Biochemist: What surface does this nanobody cover on its target, a polymerase nucleotidyl transferase domain-containing protein from the Microgenomates group?

Structural biologist: A mostly helical patch, with hydrophobic side chains beside acidic ones and loops at the edges. All structures and binding effects here are computed, not measured.

Biochemist: The target sequence is MIVNPFEPELIDKMSQVLKKNDVVYAGIFGSYAKNMQKNESDIDLLIEFNPHKRKTLFDMEDIQYELQNIFNKKVDLVTKNSLNKYIKNEIENSVKVIYG

The starting nanobody is EVQLVESGGGLVQPGGSLRLSCAASGRTFSRLNMGWFRQAPGQEREFVALIIGGDDGTDYSDSAKGRFTISRDNAKNTVYLQMNSLKPEDTGVYFCAATDHGGEIKRYWGQGTQVTVSS

A model of the two together, with the target as the first chain:
Amino acid sequence: MIVNPFEPELIDKMSQVLKKNDVVYAGIFGSYAKNMQKNESDIDLLIEFNPHKRKTLFDMEDIQYELQNIFNKKVDLVTKNSLNKYIKNEIENSVKVIYG
Amino acid sequence: EVQLVESGGGLVQPGGSLRLSCAASGRTFSRLNMGWFRQAPGQEREFVALIIGGDDGTDYSDSAKGRFTISRDNAKNTVYLQMNSLKPEDTGVYFCAATDHGGEIKRYWGQGTQVTVSS
Repeated sequence: MIVNPFEPELIDKMSQVLKKNDVVYAGIFGSYAKNMQKNESDIDLLIEFNPHKRKTLFDMEDIQYELQNIFNKKVDLVTKNSLNKYIKNEIENSVKVIYG
Repeated sequence: EVQLVESGGGLVQPGGSLRLSCAASGRTFSRLNMGWFRQAPGQEREFVALIIGGDDGTDYSDSAKGRFTISRDNAKNTVYLQMNSLKPEDTGVYFCAATDHGGEIKRYWGQGTQVTVSS
């Protein structure tokens, strides 16, 4: 089924997971941000960690696991630091900011 | 579905070396992201090292860099942590961790192996 990740209850649950994992910025991009999602669409989430906290791939996996349980859909996490300049402008034009 | 068994812990003098092993069961070993955490008495569990499934990229904590090496032997379904130049601060229980990405993300933990660095 298509999920609406912008429902207030889901936004609250997602925000709680992200904040407890030291995420200081979050936004949805991709098909869900453009309202072009299909049943099989992944939720694409752009995040930024607190720069004063040591984070690893294991931390990304923990967040991904919890969010996938909340949405019952695959969630793809992308950090701002991983964006190259050619993709960055496209994503920033379409991102729907959750907080930060 | 994935079981992890650590071995190789023990008592060692400062400056010594130990090699930890983590044997994994399962049909997807080579794609597992695997690593090591440790927990000293009275402290929270902390990251030590990881090795990425597939491409074998590695990452280390600041305290492990230059002294510890994580490696993988896919034929033996085993991840190793070579620990050199051990210090008393390295004392703790070392836990192997693995994440399987085939379908739902699942994290697995071993039971831990004790490392004690003391004269």

Numbering runs sequentially along each chain, without an antibody scheme. Where does the nanobody sit?

Structural biologist: Its framework residues Phe37 and Phe47, with CDR2 Leu50, surround target Phe58. CDR3 runs along the helix bearing target Glu61 and Gln64. We compare each nanobody mutant with the reference, the best design so far, initially this one.

Biochemist: Take Thr99Arg/His101Tyr/Ile105Arg in CDR3. Thr99 and His101 hydrogen-bond to target Glu61, and Ile105 rests against target Gln64. Is that expected to enhance or reduce affinity?

Structural biologist: To reduce it greatly. No reliable pose emerges. Arginine might seem suited to an acidic surface, but these larger side chains may crowd it and displace two hydrogen bonds.

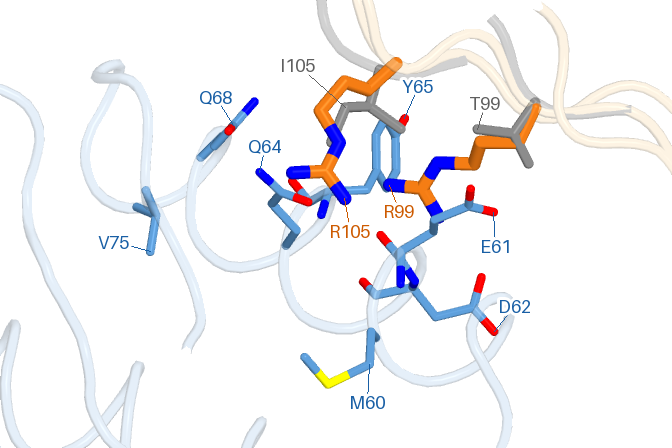
Ile105Arg and Thr99Arg overlaid on the reference pose near target Glu61 and Gln64, with old side chains gray, new ones orange and target residues blue. Each close-up shows one of several predicted models, with close polar atoms joined by dashes; the text counts only contacts that most of the models share.

Biochemist: In Asp100Leu/Ile105Val, CDR3 Asp100 has no steady target contact, while Ile105 meets target Gln64. Does predicted binding retain, exceed or fall short of the reference level?

Structural biologist: It falls far short, and the placement is uncertain. Leucine might disturb the loop's shape, or valine might reduce packing; the pair cannot separate those possibilities.

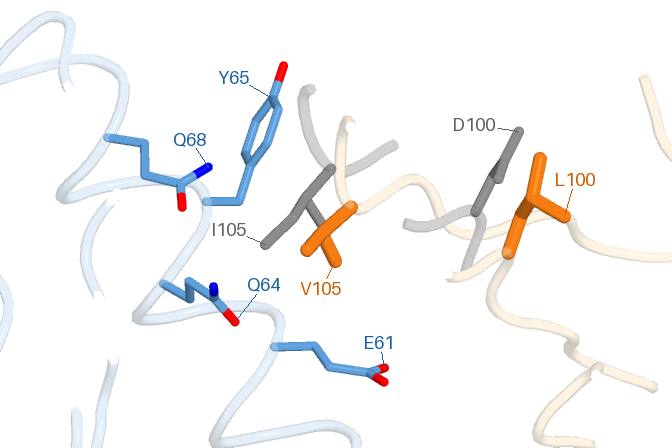
Ile105Val and Asp100Leu with target Glu61, Gln64, Tyr65 and Gln68.

Biochemist: CDR1 Asn33 and CDR2 Ile52 both lie against target Leu57, and Asn33 hydrogen-bonds to target Glu61. What is the predicted effect of Asn33Tyr/Ile52Trp?

Structural biologist: Negative, and strongly so. The complex has no dependable geometry. Two aromatic rings may be more than the space around target Leu57 can hold.

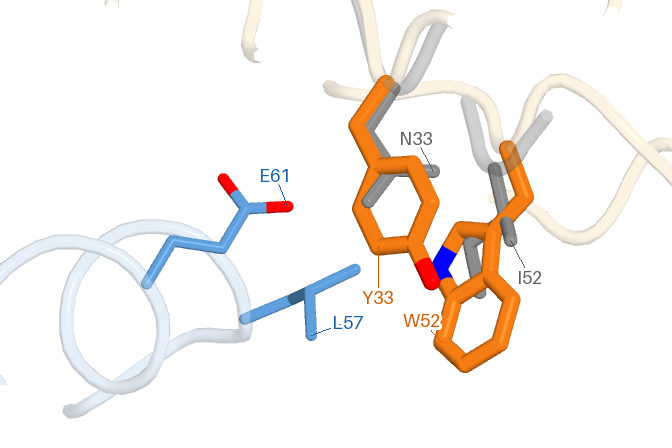
Asn33Tyr and Ile52Trp superimposed on the reference pose beside target Leu57 and Glu61.

Biochemist: Gly57Thr/Asp100Leu/Ile105Val adds a change at CDR2 Gly57, which has no steady target contact, to the earlier pair. Does it at least match the reference?

Structural biologist: No, it is predicted to be far weaker, again without a credible pose. Threonine does not rescue that pair, which says little about threonine alone.

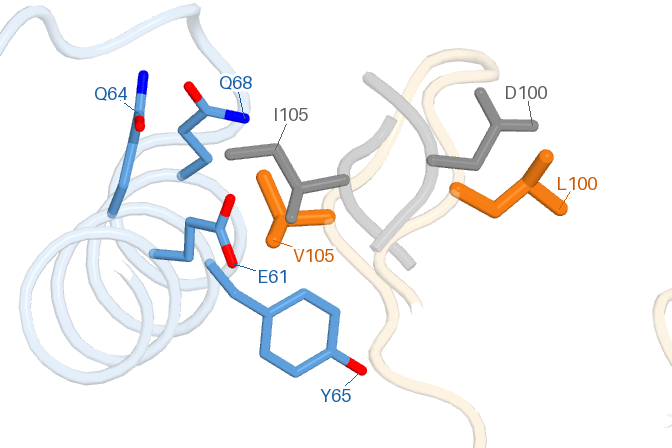
Ile105Val and Asp100Leu placed on the reference pose near target Gln64 and Tyr65.

Biochemist: Is Ile52Thr/Ile105Leu a gain or a loss? Those isoleucines contact target Leu57 and Gln64, respectively.

Structural biologist: A predicted gain, and it becomes the reference. Leu105 reaches target Tyr65 as well as Gln64, while Thr52 only grazes target Leu57 and His101 loses target Glu61. Leucine's more distant branch point may fit the helix better, though neither change is isolated.

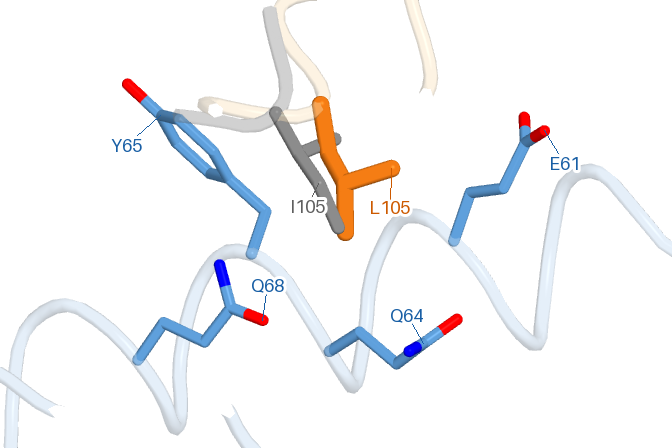
Ile105Leu beside target Glu61, Gln64, Tyr65 and Gln68.

Biochemist: Asn33Tyr/Gly35Tyr alters CDR1, where Asn33 contacts target Leu57 and Glu61, and Gly35 brushes target Phe58. Enhancing or reducing?

Structural biologist: Expected to be sharply reducing, with no settled pose. A ring replacing glycine may take space that target Phe58 needs. Both mutants carrying Tyr33 fare poorly, so it is also suspect.

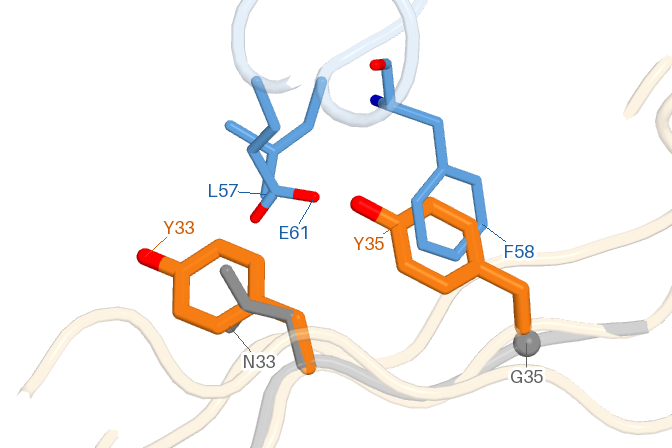
Asn33Tyr and Gly35Tyr overlaid on the reference pose near target Leu57, Phe58 and Glu61.

Biochemist: Consider Met34Ile/Arg107Ile. CDR1 Met34 skims target Phe58. CDR3 Arg107 packs against that residue, hydrogen-bonds to its backbone and forms salt bridges with target Glu61 and Asp62. How does binding compare?

Structural biologist: It falls well short in the prediction, and the docking is unreliable. Isoleucine can supply neither arginine's charge nor its side-chain hydrogen bonds, a likely cause, although Ile34 may contribute.

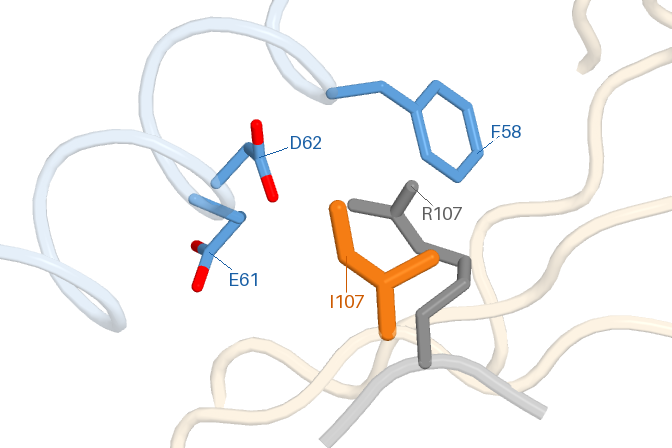
Arg107Ile with target Phe58, Glu61 and Asp62.

Biochemist: What is the effect of Thr99Ser/Glu104Asp? Thr99 packs and hydrogen-bonds at target Glu61; CDR3 Glu104 scarcely reaches target Tyr65.

Structural biologist: About neutral, as modelled, so the reference stays. Ser99 keeps the hydrogen bond without the packing, Asp104 remains peripheral, and nanobody Lys106 now meets target Tyr65. The hydroxyl at 99 seems more important than the methyl.

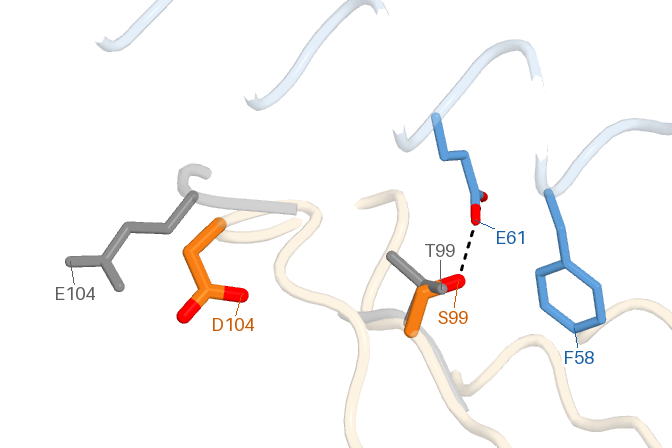
Thr99Ser and Glu104Asp with target Phe58 and Glu61.

Biochemist: Thr99Lys/Glu104Phe replaces the same two residues, at target Glu61 and Tyr65. Is it at least as good as the reference?

Structural biologist: No, predicted binding is much worse, with no trustworthy pose. Lysine complements glutamate in charge but may be too long where a small hydroxyl fits. Phe104 could also be responsible.

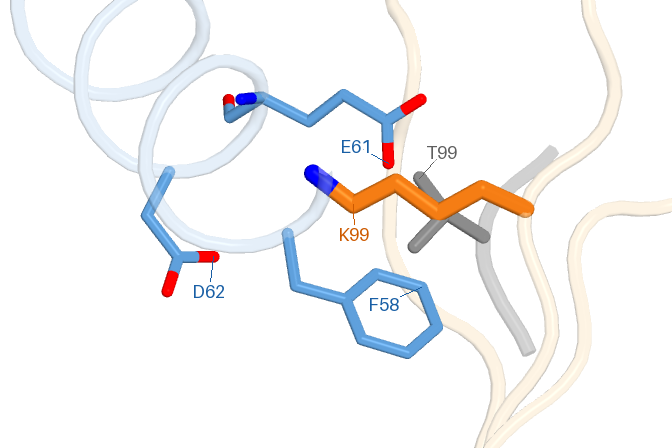
Thr99Lys near target Phe58, Glu61 and Asp62.

Biochemist: In CDR3, Gly103 grazes target Gln68, and Leu105 lies on target Gln64 and Tyr65. Is Gly103Val/Leu105Val a gain or a loss?

Structural biologist: A wash in the prediction, and it is not kept. Val103 brushes target Lys74. Val105 holds target Gln64, gives up Tyr65 and makes a backbone hydrogen bond to Gln68, while nanobody His101 regains target Glu61. These shifts may cancel. Valine at 105 can be tolerated, which points toward Leu100 in the earlier losses.

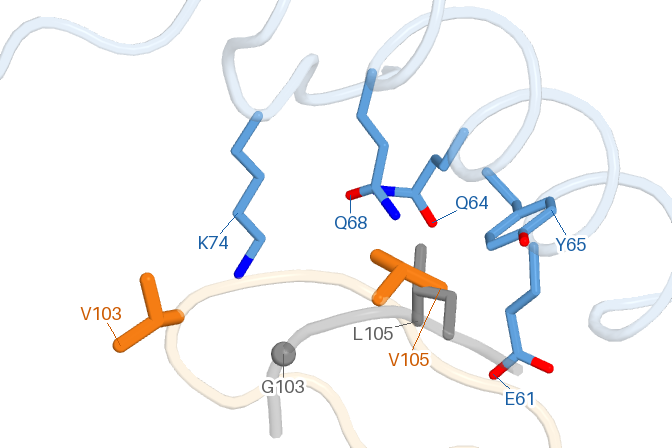
Leu105Val and Gly103Val with target Gln64, Tyr65, Gln68 and Lys74.

Biochemist: Gly103Trp/Glu104Pro replaces residues that only skim target Gln68 and Tyr65, respectively. Enhancing or reducing?

Structural biologist: Expected to be enhancing; this is the new reference. Trp103 spreads across target Gln68, Asn72, Lys73 and Lys74, while Pro104 just reaches Gln68. Nanobody His101 recovers target Glu61, and Ala97 meets target Phe58. The broad indole probably suits those long side chains, and proline may stiffen the loop, but their shares are unresolved.

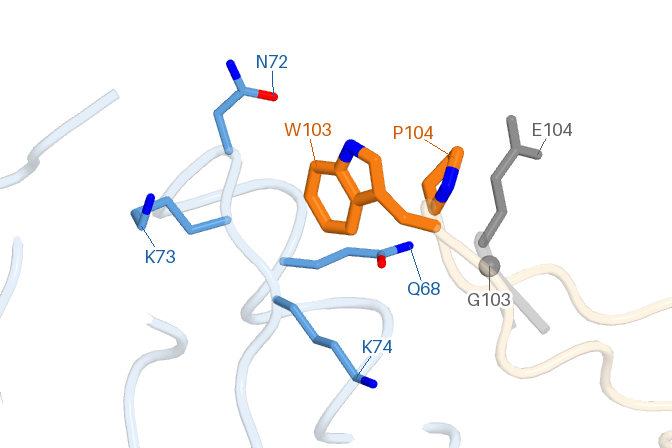
Gly103Trp and Glu104Pro beside target Gln68, Asn72, Lys73 and Lys74.

Biochemist: Neither residue replaced in Gly57Thr/Asp100Ser contacts the target steadily. Is binding retained, exceeded or diminished?

Structural biologist: Greatly diminished, in the prediction. The new residues make no steady contact either. Leu105 picks up target Glu61, but His101 loses it, and Ala97 leaves target Phe58. An indirect shift of CDR3 is plausible.

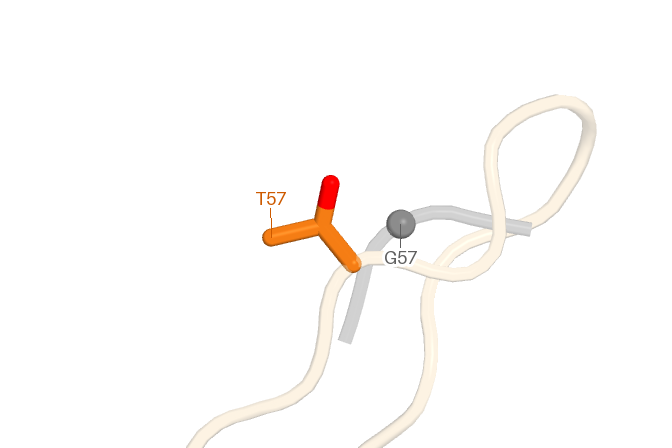
Gly57Thr, with no target residue near enough to draw.

Biochemist: Thr99Asp/Trp103Thr/Arg107Phe alters the partners of target Glu61, of the Gln68 to Lys74 patch, and of Phe58 and Asp62. The effect?

Structural biologist: Heavily negative as computed, with the pose undetermined. Putting a carboxylate beside target Glu61 while removing arginine probably causes repulsion, and threonine cannot cover what tryptophan does.

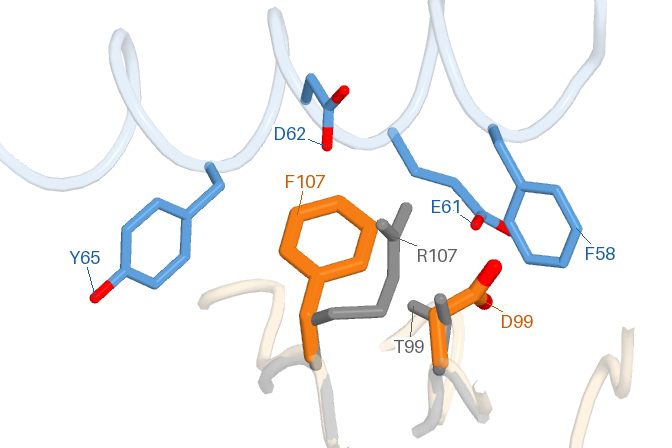
Arg107Phe and Thr99Asp laid over the reference pose near target Phe58, Glu61 and Asp62.

Biochemist: Leu50 packs against target Phe58, Thr99 against Glu61, and Arg107 engages both plus Asp62. Does Leu50Ile/Thr99Tyr/Arg107Pro clear the reference's bar?

Structural biologist: No, it is predicted to miss widely, and no convincing complex forms. Proline cannot make the salt bridges, and tyrosine may crowd target Glu61. Ile50 cannot be judged in that company.

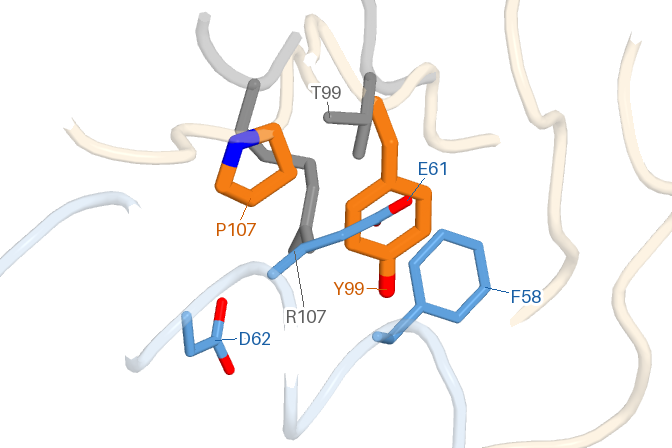
Thr99Tyr and Arg107Pro overlaid on the reference pose by target Phe58, Glu61 and Asp62.

Biochemist: Gain or loss for Pro104Asp/Leu105Pro? Pro104 grazes target Gln68. Leu105 covers target Gln64 and Tyr65, its backbone now hydrogen-bonding to Gln68.

Structural biologist: A large predicted loss, with no secure placement. Proline at 105 has no amide hydrogen and restricts the backbone, which may spoil the fit along the helix. Asp104 is tolerated in an earlier background, making it less suspect.

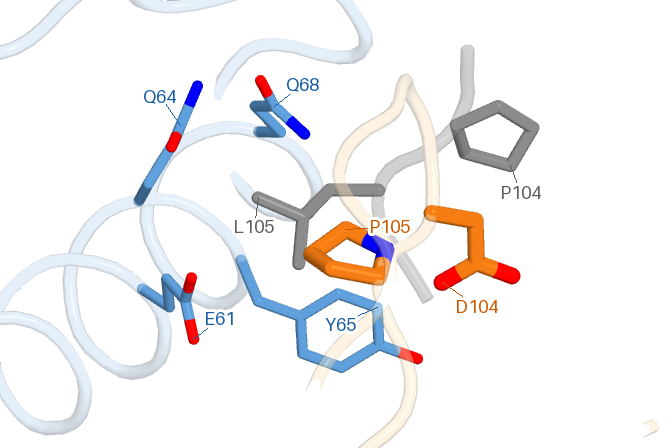
Leu105Pro and Pro104Asp with target Gln64, Tyr65 and Gln68.

Biochemist: Asn33Ser/Asp59Glu changes Asn33, at target Leu57 and Glu61, and CDR2 Asp59, which forms a salt bridge with target Arg54. Enhancing or reducing?

Structural biologist: Expected to be strongly reducing, with the pose in doubt. Both changes look conservative, but serine is shorter and glutamate longer, so these polar contacts may depend on exact reach.

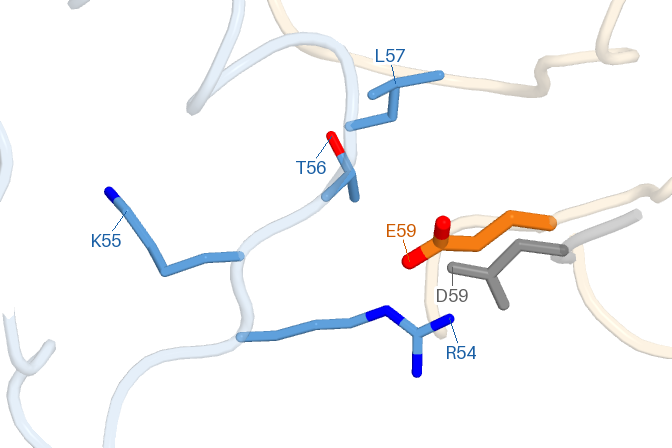
Asp59Glu near target Arg54, Lys55, Thr56 and Leu57.

Biochemist: Gly57Thr/Asp100Ser/Gly102Asp changes three loop residues, none in steady contact with the target. Does it retain, exceed or fall short of the reference?

Structural biologist: It exceeds it in predicted binding and becomes the reference. None of the three gains a steady contact, and Ala97 leaves target Phe58. Gly57Thr/Asp100Ser alone does badly, so Gly102Asp makes the difference in this background. His101 keeps target Glu61 this time. Perhaps relocating the aspartate supports the loop's shape, but the contacts do not establish why.

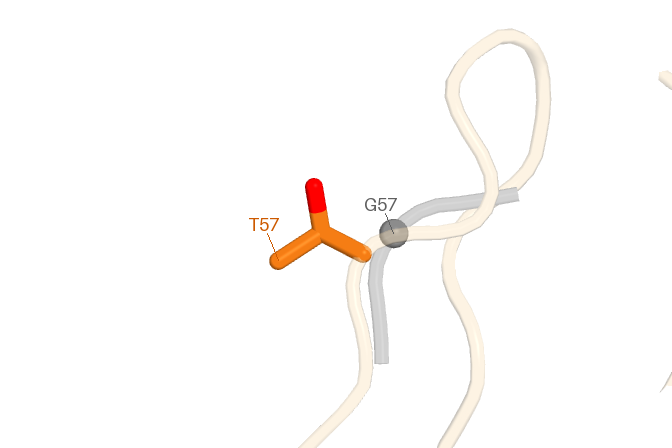
Gly57Thr, with no target residue within drawing range.

Biochemist: And the effect of Pro104Arg/Leu105Val? Pro104 skims target Gln68, and Leu105 contacts Gln64, Tyr65 and Gln68.

Structural biologist: Very negative, as modelled. Both new residues merely brush target Tyr65. Trp103 gains a backbone hydrogen bond to target Gln68, and Lys106 a salt bridge to target Asp62, but Asn33 and His101 lose their hydrogen bonds to target Glu61. Since Val105 is tolerated elsewhere, Arg104 or the combination may shift the loop.

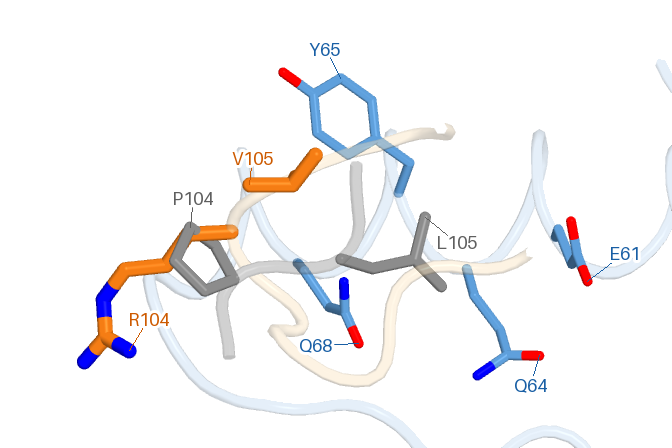
Leu105Val and Pro104Arg beside target Glu61, Gln64, Tyr65 and Gln68.

Biochemist: Does Thr99Lys/Trp103Gln at least equal the reference? Thr99 holds target Glu61, and Trp103 covers target Gln68 and the neighboring loop.

Structural biologist: No, it is predicted to be much weaker, without a well-defined pose. Glutamine gives up the broad ring, and lysine again may not fit beside target Glu61.

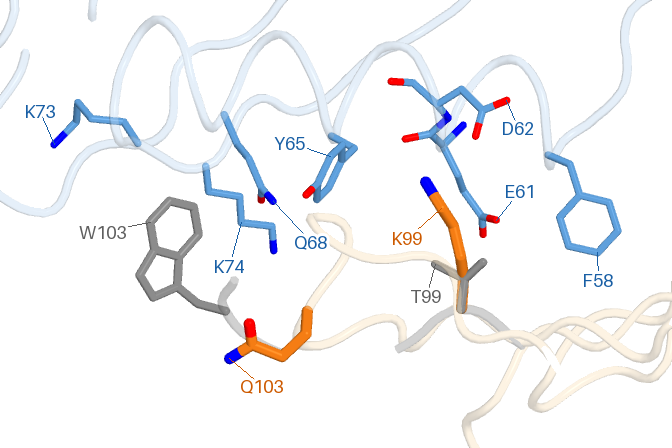
Trp103Gln and Thr99Lys superimposed on the reference pose near target Glu61, Gln68, Lys73 and Lys74.

Biochemist: Which design is best overall?

Structural biologist: The one carrying Ile52Thr/Gly57Thr/Asp100Ser/Gly102Asp/Gly103Trp/Glu104Pro/Ile105Leu. It is predicted to bind far better than the start, with moderate confidence in the interface. Its sequence is EVQLVESGGGLVQPGGSLRLSCAASGRTFSRLNMGWFRQAPGQEREFVALITGGDDTTDYSDSAKGRFTISRDNAKNTVYLQMNSLKPEDTGVYFCAATSHDWPLKRYWGQGTQVTVSS

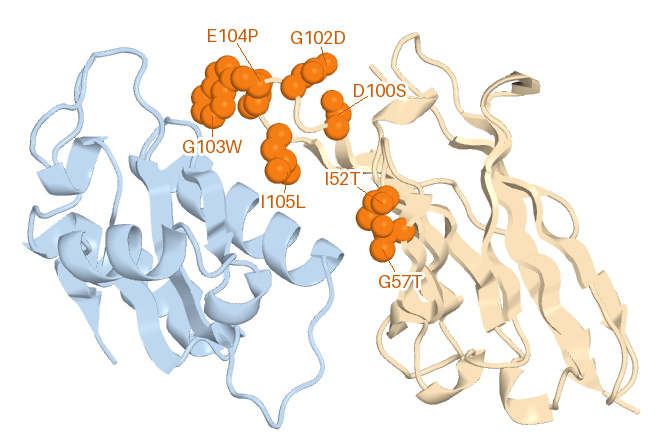
The final complex, with the target pale blue, the nanobody pale orange and side chains differing from the start as orange spheres.

Biochemist: So what does this target want from a binder?

Structural biologist: The predictions favor a hydrophobic cradle for target Phe58, made by Phe37, Phe47 and Leu50. They favor compact hydrogen-bonding partners for target Glu61, namely Asn33, His101 and threonine or serine at 99, with Arg107 bridging target Glu61 and Asp62. Target Arg54 pairs with Asp59 and the Tyr60 backbone, although nanobody Lys65 leaves a like charge nearby. Farther along, the favored design puts aliphatic Leu105 on target Gln64 and Tyr65, and aromatic Trp103, beside Pro104, across target Gln68 and its neighboring loop.

The predictions discourage bulk at 33 and 35, large or charged residues at 99, proline at 105, and replacing Arg107, though all those lessons come from combined changes. Even loop positions without target contact matter: the Thr57 and Ser100 pair is favored only with Asp102 alongside it.